# Fitting a nanobody to the strands and helices of SixA

A protein surface that mixes oily side chains with charged ones poses two problems at once. A binder has to fit the nonpolar patches closely enough to push water away, while giving any polar group it buries a new partner. The site considered here, on the phosphohistidine phosphatase SixA from Methanoregula, is such a surface, with leucines, a methionine and aromatic rings lying among lysines, an arginine and a glutamate.

The target sequence: MDLYLLRHGKAGQSPGGFDDNTRPLTAEGKKEIRNAGRFLKKRKIRFDGIATSPLLRARETAEIVAKVTGAKEDPAIWDELAPNGDPDTLCYQASQYGDDAVLLLVGHEPSLAGLISRVIAREGSASVALGKGGLAKIRHFSFEHSPSGELQWLLTSGLLSEME

The starting binder, a nanobody of 123 residues: QVQLQESGGGLVQAGGSLRLSCAASGQTSGLAIMGWFRQAPGKEREFVALIFLLSGDTYYADSVQGRFTISRDNAETTVYLQMNSLKPEDTAVYYCAAESLVISRSGPGKYYWGQGTQVTVSS

Predicted starting complex, target first:
């Protein structure tokens, strides 16, 4: 299966100043995510599923990409994409989409970089960073006891903005 | 700590062809993306073409689609831009760019820019 990993866009302060879960995207963050969405649309990527962390900044990110790419269904909320989500449970859920599926996961660091690291290096030993609004593609993703696949590319939000 | 050196620019008549080269040197093992941007006098820099070094996938600006081809040498960190059916509007300084995949835990990804090579297309 093809697995796309997107870190949420730049986020602001929560309305009360205390609840991290309700930090919304900034105007700049929304623009960054629209750039990522337009790249995917121009490549004619159609997702069989879009899953997102329950945190507001991730949900807004997923909704923008879903709208820009013309997704027919709303993004699904997966607790495993939250910052404290279990990495192996996440991989297992993703793998249930089947061998020909195209799936987008919207989440956070360090979990997304950790998944990339485990795919490309033994015991997750590679140092990888996925910045806010960063987008990566893994080809031939599968999961039995550990994640496997091929990292095809990683795009930063800065490079995506240069391509507009 | 990556250095990019462009070559192959010059003067060519409309309808002609040029091939640009970009050689990367230094700590190149972490490079994941290489590509080309251009800047005409008095204009903003614009995207031209990109190649993903891990997959070989390519991506083009609409203005060059079908006329330009980006490619790489499999043995070296060198990318090429084959420019066919050149138009006076393609006149610009062409910059090579690269993005690193492997970065420190405390730092973002880095962009590297070459010094540019002039392409002039006469009518």
């Amino acid at each position: 299966m093809d697995l796309y990993l997107l870190r949420h866009g730049k986020a602001g302060q929560s309305p009360g100043g205390f609840d991290d879960n309700t930090r919304p995207l900034t105007a700049e963050g929304k623009k960054e995510i629209r750039n990522a969405g337009r790249f995917l649309k121009k490549r004619k990527i159609r997702f069989d599923g879009i899953a997102t962390s329950p945190l507001l900044r991730a949900r807004e990110t997923a909704e923008i990409v879903a709208k820009v790419t013309g997704a027919k269904e709303d993004p699904a909320i997966w607790d495993e994409l939250a910052p404290n989500g279990d990495p192996d449970t996440l991989c297992y859920q993703a793998s249930q989409y089947g061998d020909d599926a195209v799936l987008l996961l919207v989440g956070h660091e360090p979990s997304l970089a950790g998944l990339i690291s485990r795919v490309i290096a033994r015991e997750g030993s590679a140092s990888v960073a996925l910045g806010k609004g960063g987008l990566a593609k893994i080809r031939h993703f599968s999961f039995e006891h550990s994640p496997s696949g091929e990292l095809q590319w990683l795009l930063t939000s800065g490079l995506l903005s240069e391509m507009e | 700590q990556v250095q990019l050196q462009e070559s192959g620019g010059g003067l060519v008549q409309a309808g002609g062809s040029l091939r640009l080269s970009c050689a990367a040197s230094g700590q190149t093992s972490g490079l994941a993306i290489m590509g080309w941007f251009r800047q005409a006098p008095g204009k903003e820099r614009e995207f031209v073409a990109l190649i993903f070094l891990l997959s070989g996938d390519t991506y083009y600006a609409d203005s060059v689609q079908g006329r330009f081809t980006i490619s790489r040498d499999n043995a070296e960190t060198t990318v090429y831009l084959q420019m066919n059916s050149l138009k006076p509007e393609d006149t610009a300084v062409y910059y090579c760019a690269a993005e690193s995949l492997v970065i420190s835990r405390s730092g973002p990804g880095k962009y590297y820019w070459g010094q540019g090579t002039q392409v002039t297309v006469s009518s």

All structures and binding effects described here were computed, and none was measured. Residues are numbered sequentially along each chain, without an antibody numbering scheme.

In the starting model, the nanobody met SixA with its three variable loops, CDR1, CDR2 and CDR3, and with part of its framework. At each step, a script made one or two changes to the incumbent, the best design up to that point.

## CDR3 beside the target's Leu154 and Ser127

The first step put tyrosine in place of Leu101, a CDR3 residue that rested against the target's Leu154. My read on this change, from the prediction, was a probable loss in affinity. The variant could not be placed on the target with confidence, so its contacts were unknown, but a long, flat ring may have suited the space less well than leucine.

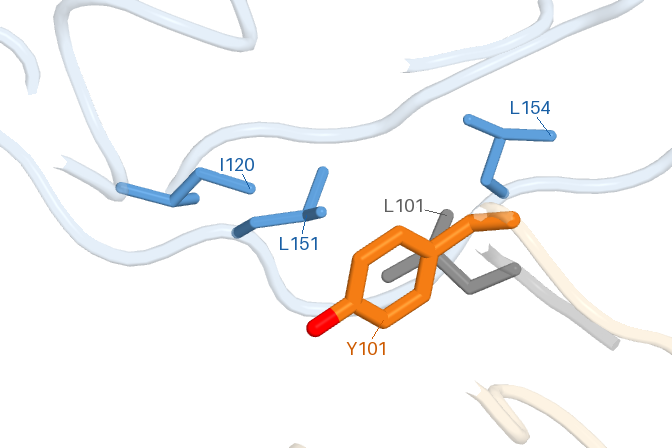
Tyrosine in place of Leu101, with the old side chain in gray, the new one in orange, and target residues Ile120, Leu151 and Leu154 in blue. Dashes in these pictures mark polar contacts in a single prediction; the discussion ignores those that don't recur across predictions.

The second step tried aspartate in place of Leu101, at the same contact with the target's Leu154. Versus the incumbent, this variant was predicted to be the weaker binder. No reliable structure emerged. A carboxylate is costly to strip of water, and a neighboring leucine would presumably offer it nothing in return.

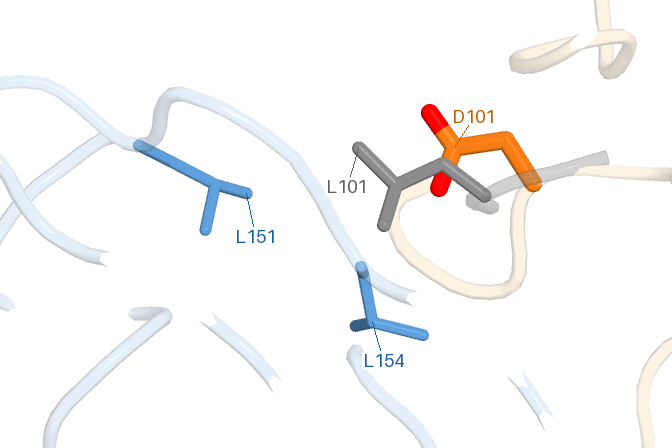
Aspartate in place of Leu101, beside the target's Leu151 and Leu154.

Next came tyrosine in place of Ile103, whose backbone formed a hydrogen bond with the target's Ser127. The change was expected to weaken binding. The variant's position was uncertain, and the old contact did not explain the result, since tyrosine offers the same backbone groups.

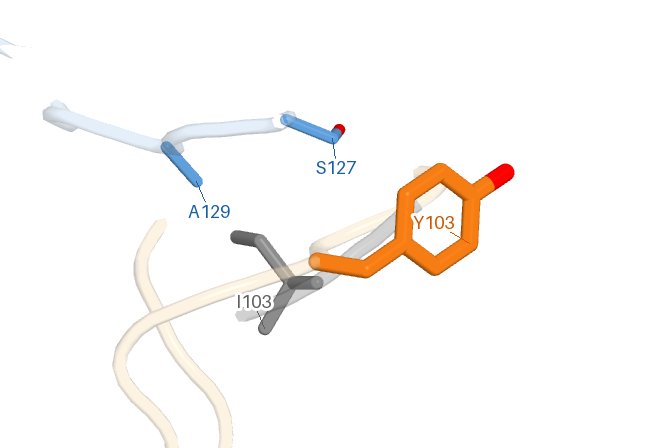
Tyrosine in place of Ile103, near the target's Ser127 and Ala129.

## The nonpolar contacts of the three loops

The fourth step combined tyrosine in place of Ile33 with leucine in place of Phe52. In CDR1, Ile33 had touched the target's Leu155 and Leu159, while in CDR2, Phe52 had nestled against the target's Phe39, Trp153 and Leu155. Were the binder to take on both changes, the predicted result would be a loss of binding. There was no dependable model of the new contacts. Enlarging one side chain and shrinking the other could have spoiled their shared fit around Leu155, though either alone might have been responsible.

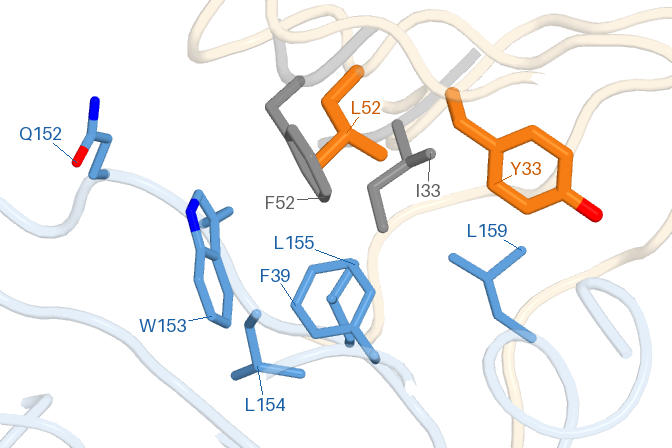
Leucine in place of Phe52 and tyrosine in place of Ile33, with target residues including Phe39, Trp153, Leu155 and Leu159.

The fifth step placed phenylalanine in place of Leu54, a CDR2 residue lying against Leu151 on a target strand. With the incumbent as the baseline, this lowered the computed affinity. The bound arrangement was unresolved. Both side chains are oily, so size or shape was the likelier difficulty.

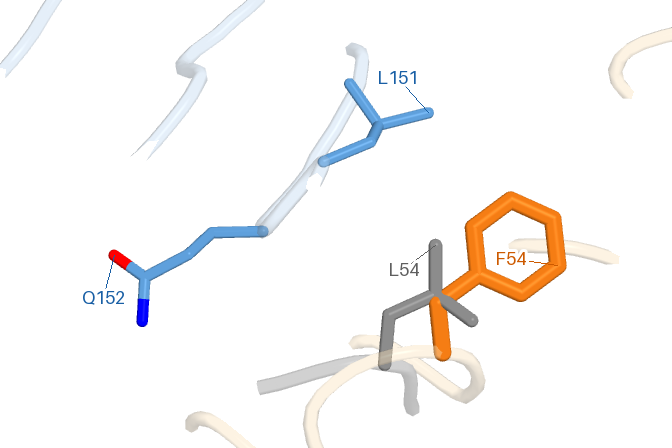
Phenylalanine in place of Leu54, beside the target's Leu151 and Gln152.

The sixth step made two changes in CDR3, isoleucine in place of Leu101 and aspartate in place of Tyr111. Leu101 had touched the target's Leu154. Tyr111 had lain against the target's Gly158 and Leu159, hydrogen bonding to their backbones and to Thr156. I read the prediction for this pair as a probable drop in affinity. With no trustworthy structure, I could not separate the effect of isoleucine's different branching from that of a new charge near nonpolar surface.

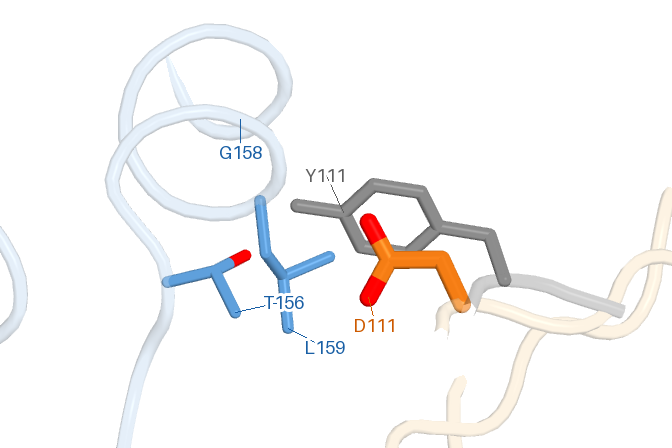
Aspartate in place of Tyr111, with the target's Thr156, Gly158 and Leu159.

The seventh step brought valine in place of Leu50 and isoleucine in place of Leu54. These CDR2 leucines had contacted the target's Met163 and Leu151, respectively. Against the incumbent, the variant was modelled as the weaker binder. Its contacts could not be assigned. Both replacements stayed nonpolar but branched closer to the backbone, which may have compromised the fit at one or both positions.

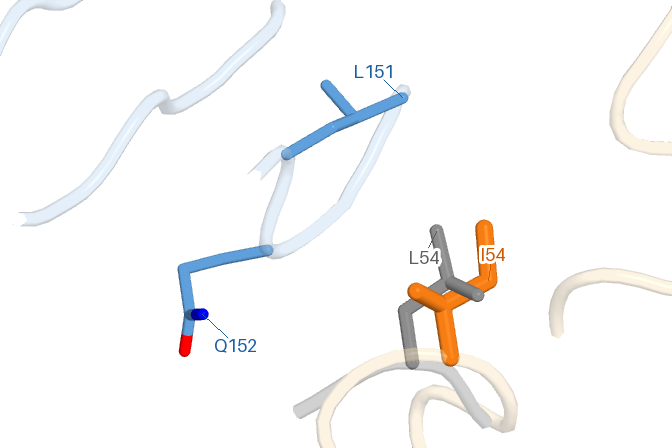
Isoleucine in place of Leu54, next to the target's Leu151 and Gln152.

## Along the target from Gln152 to Thr156

The eighth step reversed a charge, with lysine in place of Glu99. This CDR3 glutamate had hydrogen bonded to the target's Thr156 and leaned against both that residue and Leu159. Lysine was expected to weaken binding. No convincing complex was found, but a likely reason was that glutamate accepts hydrogen bonds, a role that lysine's charged amine cannot fill.

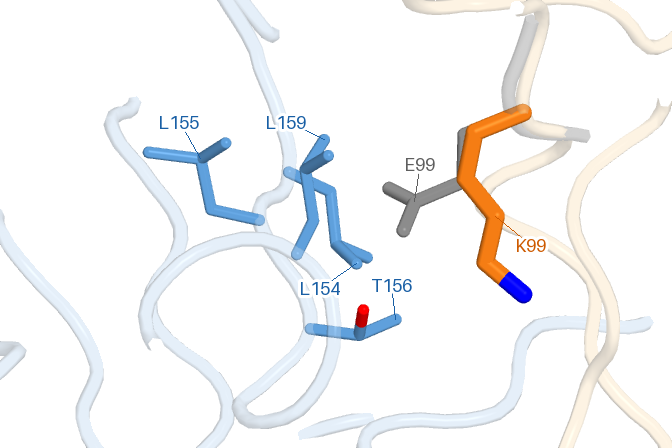
Lysine in place of Glu99, overlaid on the earlier design's bound position, with the target's Leu154, Leu155, Thr156 and Leu159.

The ninth step tried glutamine in place of Leu101, the binder's contact with the target's Leu154. Relative to the incumbent, it lowered predicted affinity. The geometry was again uncertain. Since glutamine is neutral, charge alone could not account for the results here, and the three single replacements together suggested a preference for a fully nonpolar side chain of about leucine's size.

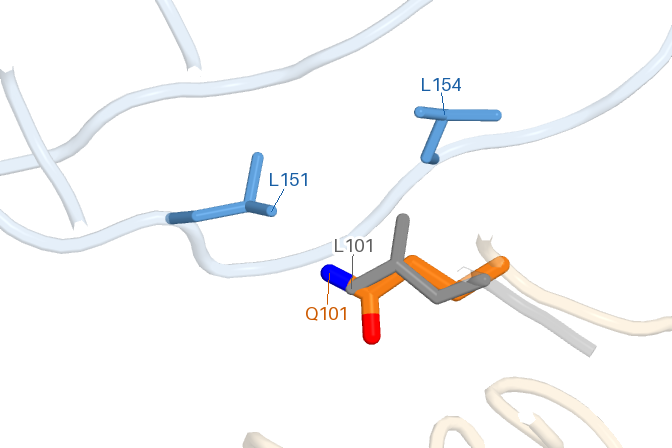
Glutamine in place of Leu101, beside the target's Leu151 and Leu154.

The tenth step paired aspartate in place of Ser55 with serine in place of Glu99. In CDR2, Ser55 had sat against the target's Gln152 and hydrogen bonded to its backbone, while Glu99 had engaged the target's Thr156 and Leu159. Were the binder to adopt this pair, the computed result would be weaker binding. Neither new side chain could be located reliably. Either might have cost a hydrogen bond, as aspartate lacks serine's donor hydroxyl and serine lacks glutamate's reach.

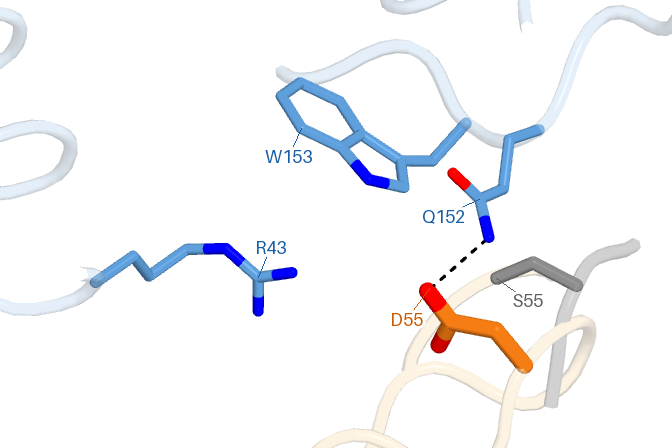
Aspartate in place of Ser55, with the target's Arg43, Gln152 and Trp153.

## The helical surface around the target's Met163

The eleventh step introduced phenylalanine in place of Leu50, which had touched the target's Met163, and glutamate in place of Tyr111, which had met the target's Thr156, Gly158 and Leu159. My read on the calculation was a likely loss in affinity. It gave no firm picture of the interface. Crowding by the ring and a poorly placed negative charge were both plausible causes.

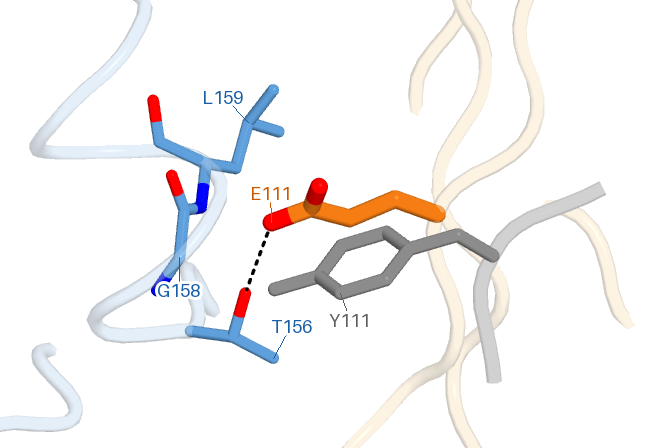
Glutamate in place of Tyr111, near the target's Thr156, Gly158 and Leu159.

The twelfth step put valine in place of Tyr59, a CDR2 residue that lay across the target's Phe39, Lys42, Arg43 and Met163. Versus the incumbent, the valine variant was predicted to bind less well. Its placement remained in doubt, but so short a side chain probably could not cover the helical surface that the ring had spanned.

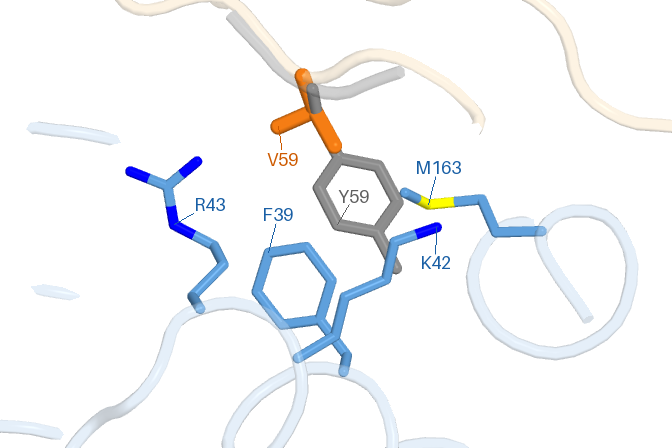
Valine in place of Tyr59, among the target's Phe39, Lys42, Arg43 and Met163.

## The polar residues of CDR2

The thirteenth step added a methyl group, with threonine in place of Ser55, the hydrogen bond partner of the target's Gln152 backbone. This was expected to weaken binding, so the starting design remained the incumbent. No secure model showed why. Because threonine keeps the hydroxyl, the result suggested limited room or a loop shape that favored serine.

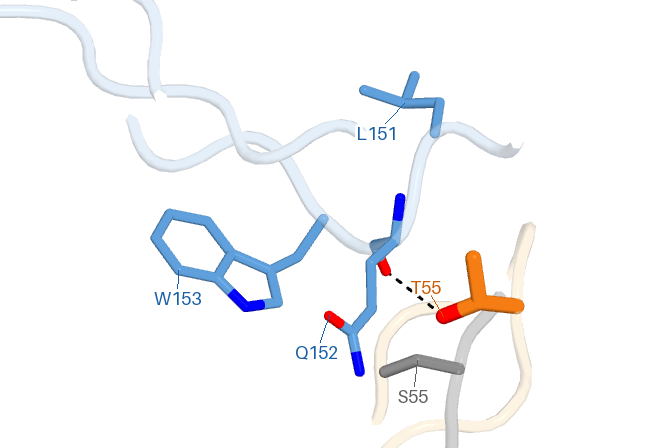
Threonine in place of Ser55, beside the target's Leu151, Gln152 and Trp153.

The fourteenth step tried glutamate in place of Asp57, which had formed a salt bridge with the target's Arg43. With the incumbent as the baseline, this raised predicted affinity, and the variant became the new incumbent.

Glu57 kept the bridge to Arg43, added another to the target's Lys137, and hydrogen bonded to the target's Trp153. One extra methylene apparently let the same charge reach more partners. Elsewhere, the binder's Tyr111 lost its hydrogen bond to the backbone of the target's Gly158.

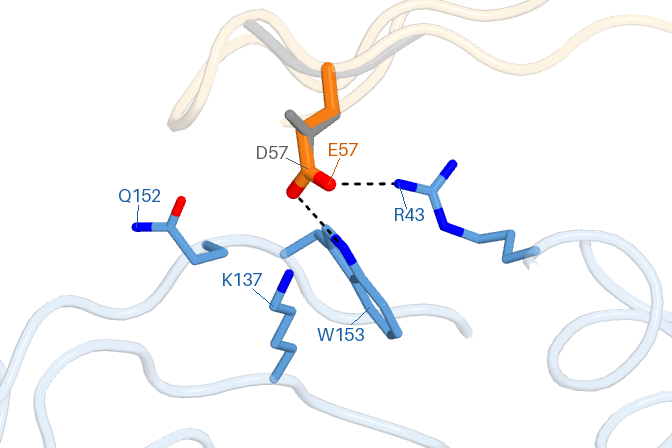
Glutamate in place of Asp57, with the target's Arg43, Lys137, Gln152 and Trp153.

## CDR3 and CDR1 at the rim

Building on Glu57, the fifteenth step combined alanine in place of Val102 with leucine in place of Tyr111. Val102 had only grazed the target's Ser127, Val128 and Ala129, and in this incumbent Tyr111 held no consistent contact with the target. Were the binder to take on both changes, the predicted result would be a large improvement in binding. Both were carried forward.

Ala102 made a backbone-to-backbone hydrogen bond with the target's Ala129, while Leu111 just brushed the target's Leu159 and Glu162. The framework's Phe37 also gained a contact with the target's Met163. The smaller alanine may have let the two backbones approach, and leucine, unlike the acids tried at position 111, brought no charge near Glu162. Neither change was tested alone, so the credit belonged to the pair.

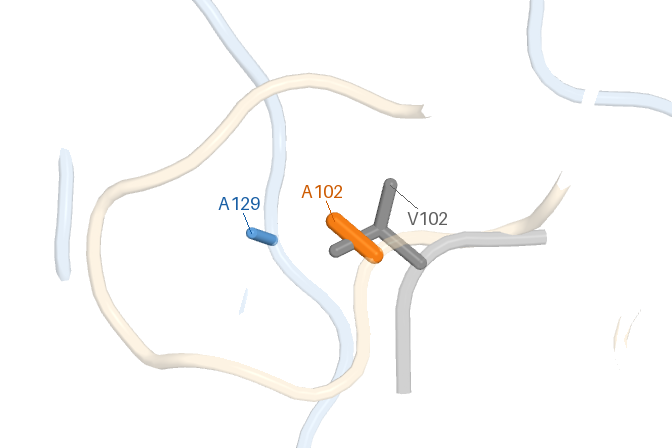
Alanine in place of Val102, next to the target's Ala129.

The sixteenth step put serine in place of Ala32, a CDR1 residue with no persistent target contact. The change was expected to improve binding over the incumbent, and it was kept. Ser32 made only glancing contact with the target's Leu154, too little to explain the gain.

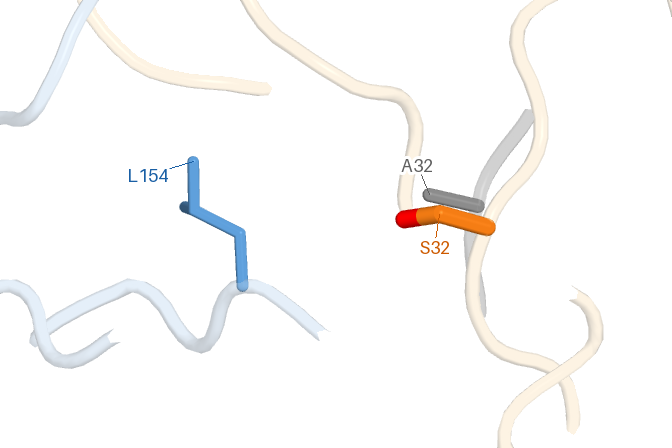
Serine in place of Ala32, near the target's Leu154.

## What this face of SixA asks of a binder

The best design carried serine in place of Ala32, glutamate in place of Asp57, alanine in place of Val102 and leucine in place of Tyr111. It was predicted to bind far better than the starting nanobody, and its interface was modelled with confidence.

Its sequence: QVQLQESGGGLVQAGGSLRLSCAASGQTSGLSIMGWFRQAPGKEREFVALIFLLSGETYYADSVQGRFTISRDNAETTVYLQMNSLKPEDTAVYYCAAESLAISRSGPGKLYWGQGTQVTVSS

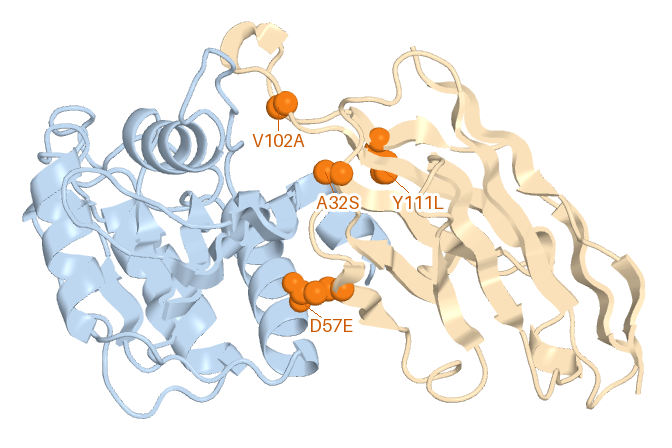
The whole final complex, with the target in pale blue, the binder in pale orange, and the side chains that differ from the start as orange spheres.

The predictions favored keeping the binder's nonpolar center as it began. That meant aromatic rings at Phe52 and Tyr59, both against the target's Phe39, and aliphatic side chains at Ile33, Leu50, Leu54 and Leu101, facing the target's leucines and Met163. The framework's Phe37 and Phe47, which were never varied, also covered that methionine.

Around this center, they favored polar groups of suitable length. The binder's small Ser55 met the target's Gln152 backbone, Glu99 met Thr156, and Glu57 reached both Arg43 and Lys137. The framework's Arg45 and Asp62, also untested, formed salt bridges with the target's Glu162 and Lys42. At the rim, the preferred binder residues were Ser32 and the combination of Ala102 with Leu111.

The predictions argued against polar replacements for the binder's Leu101, a positive charge at position 99, aromatic rings at 54 or 103, an added branch at 55 and a short side chain at 59. Overall, they favored preserving the shapes that already fitted the oily surface while extending polar contacts around it.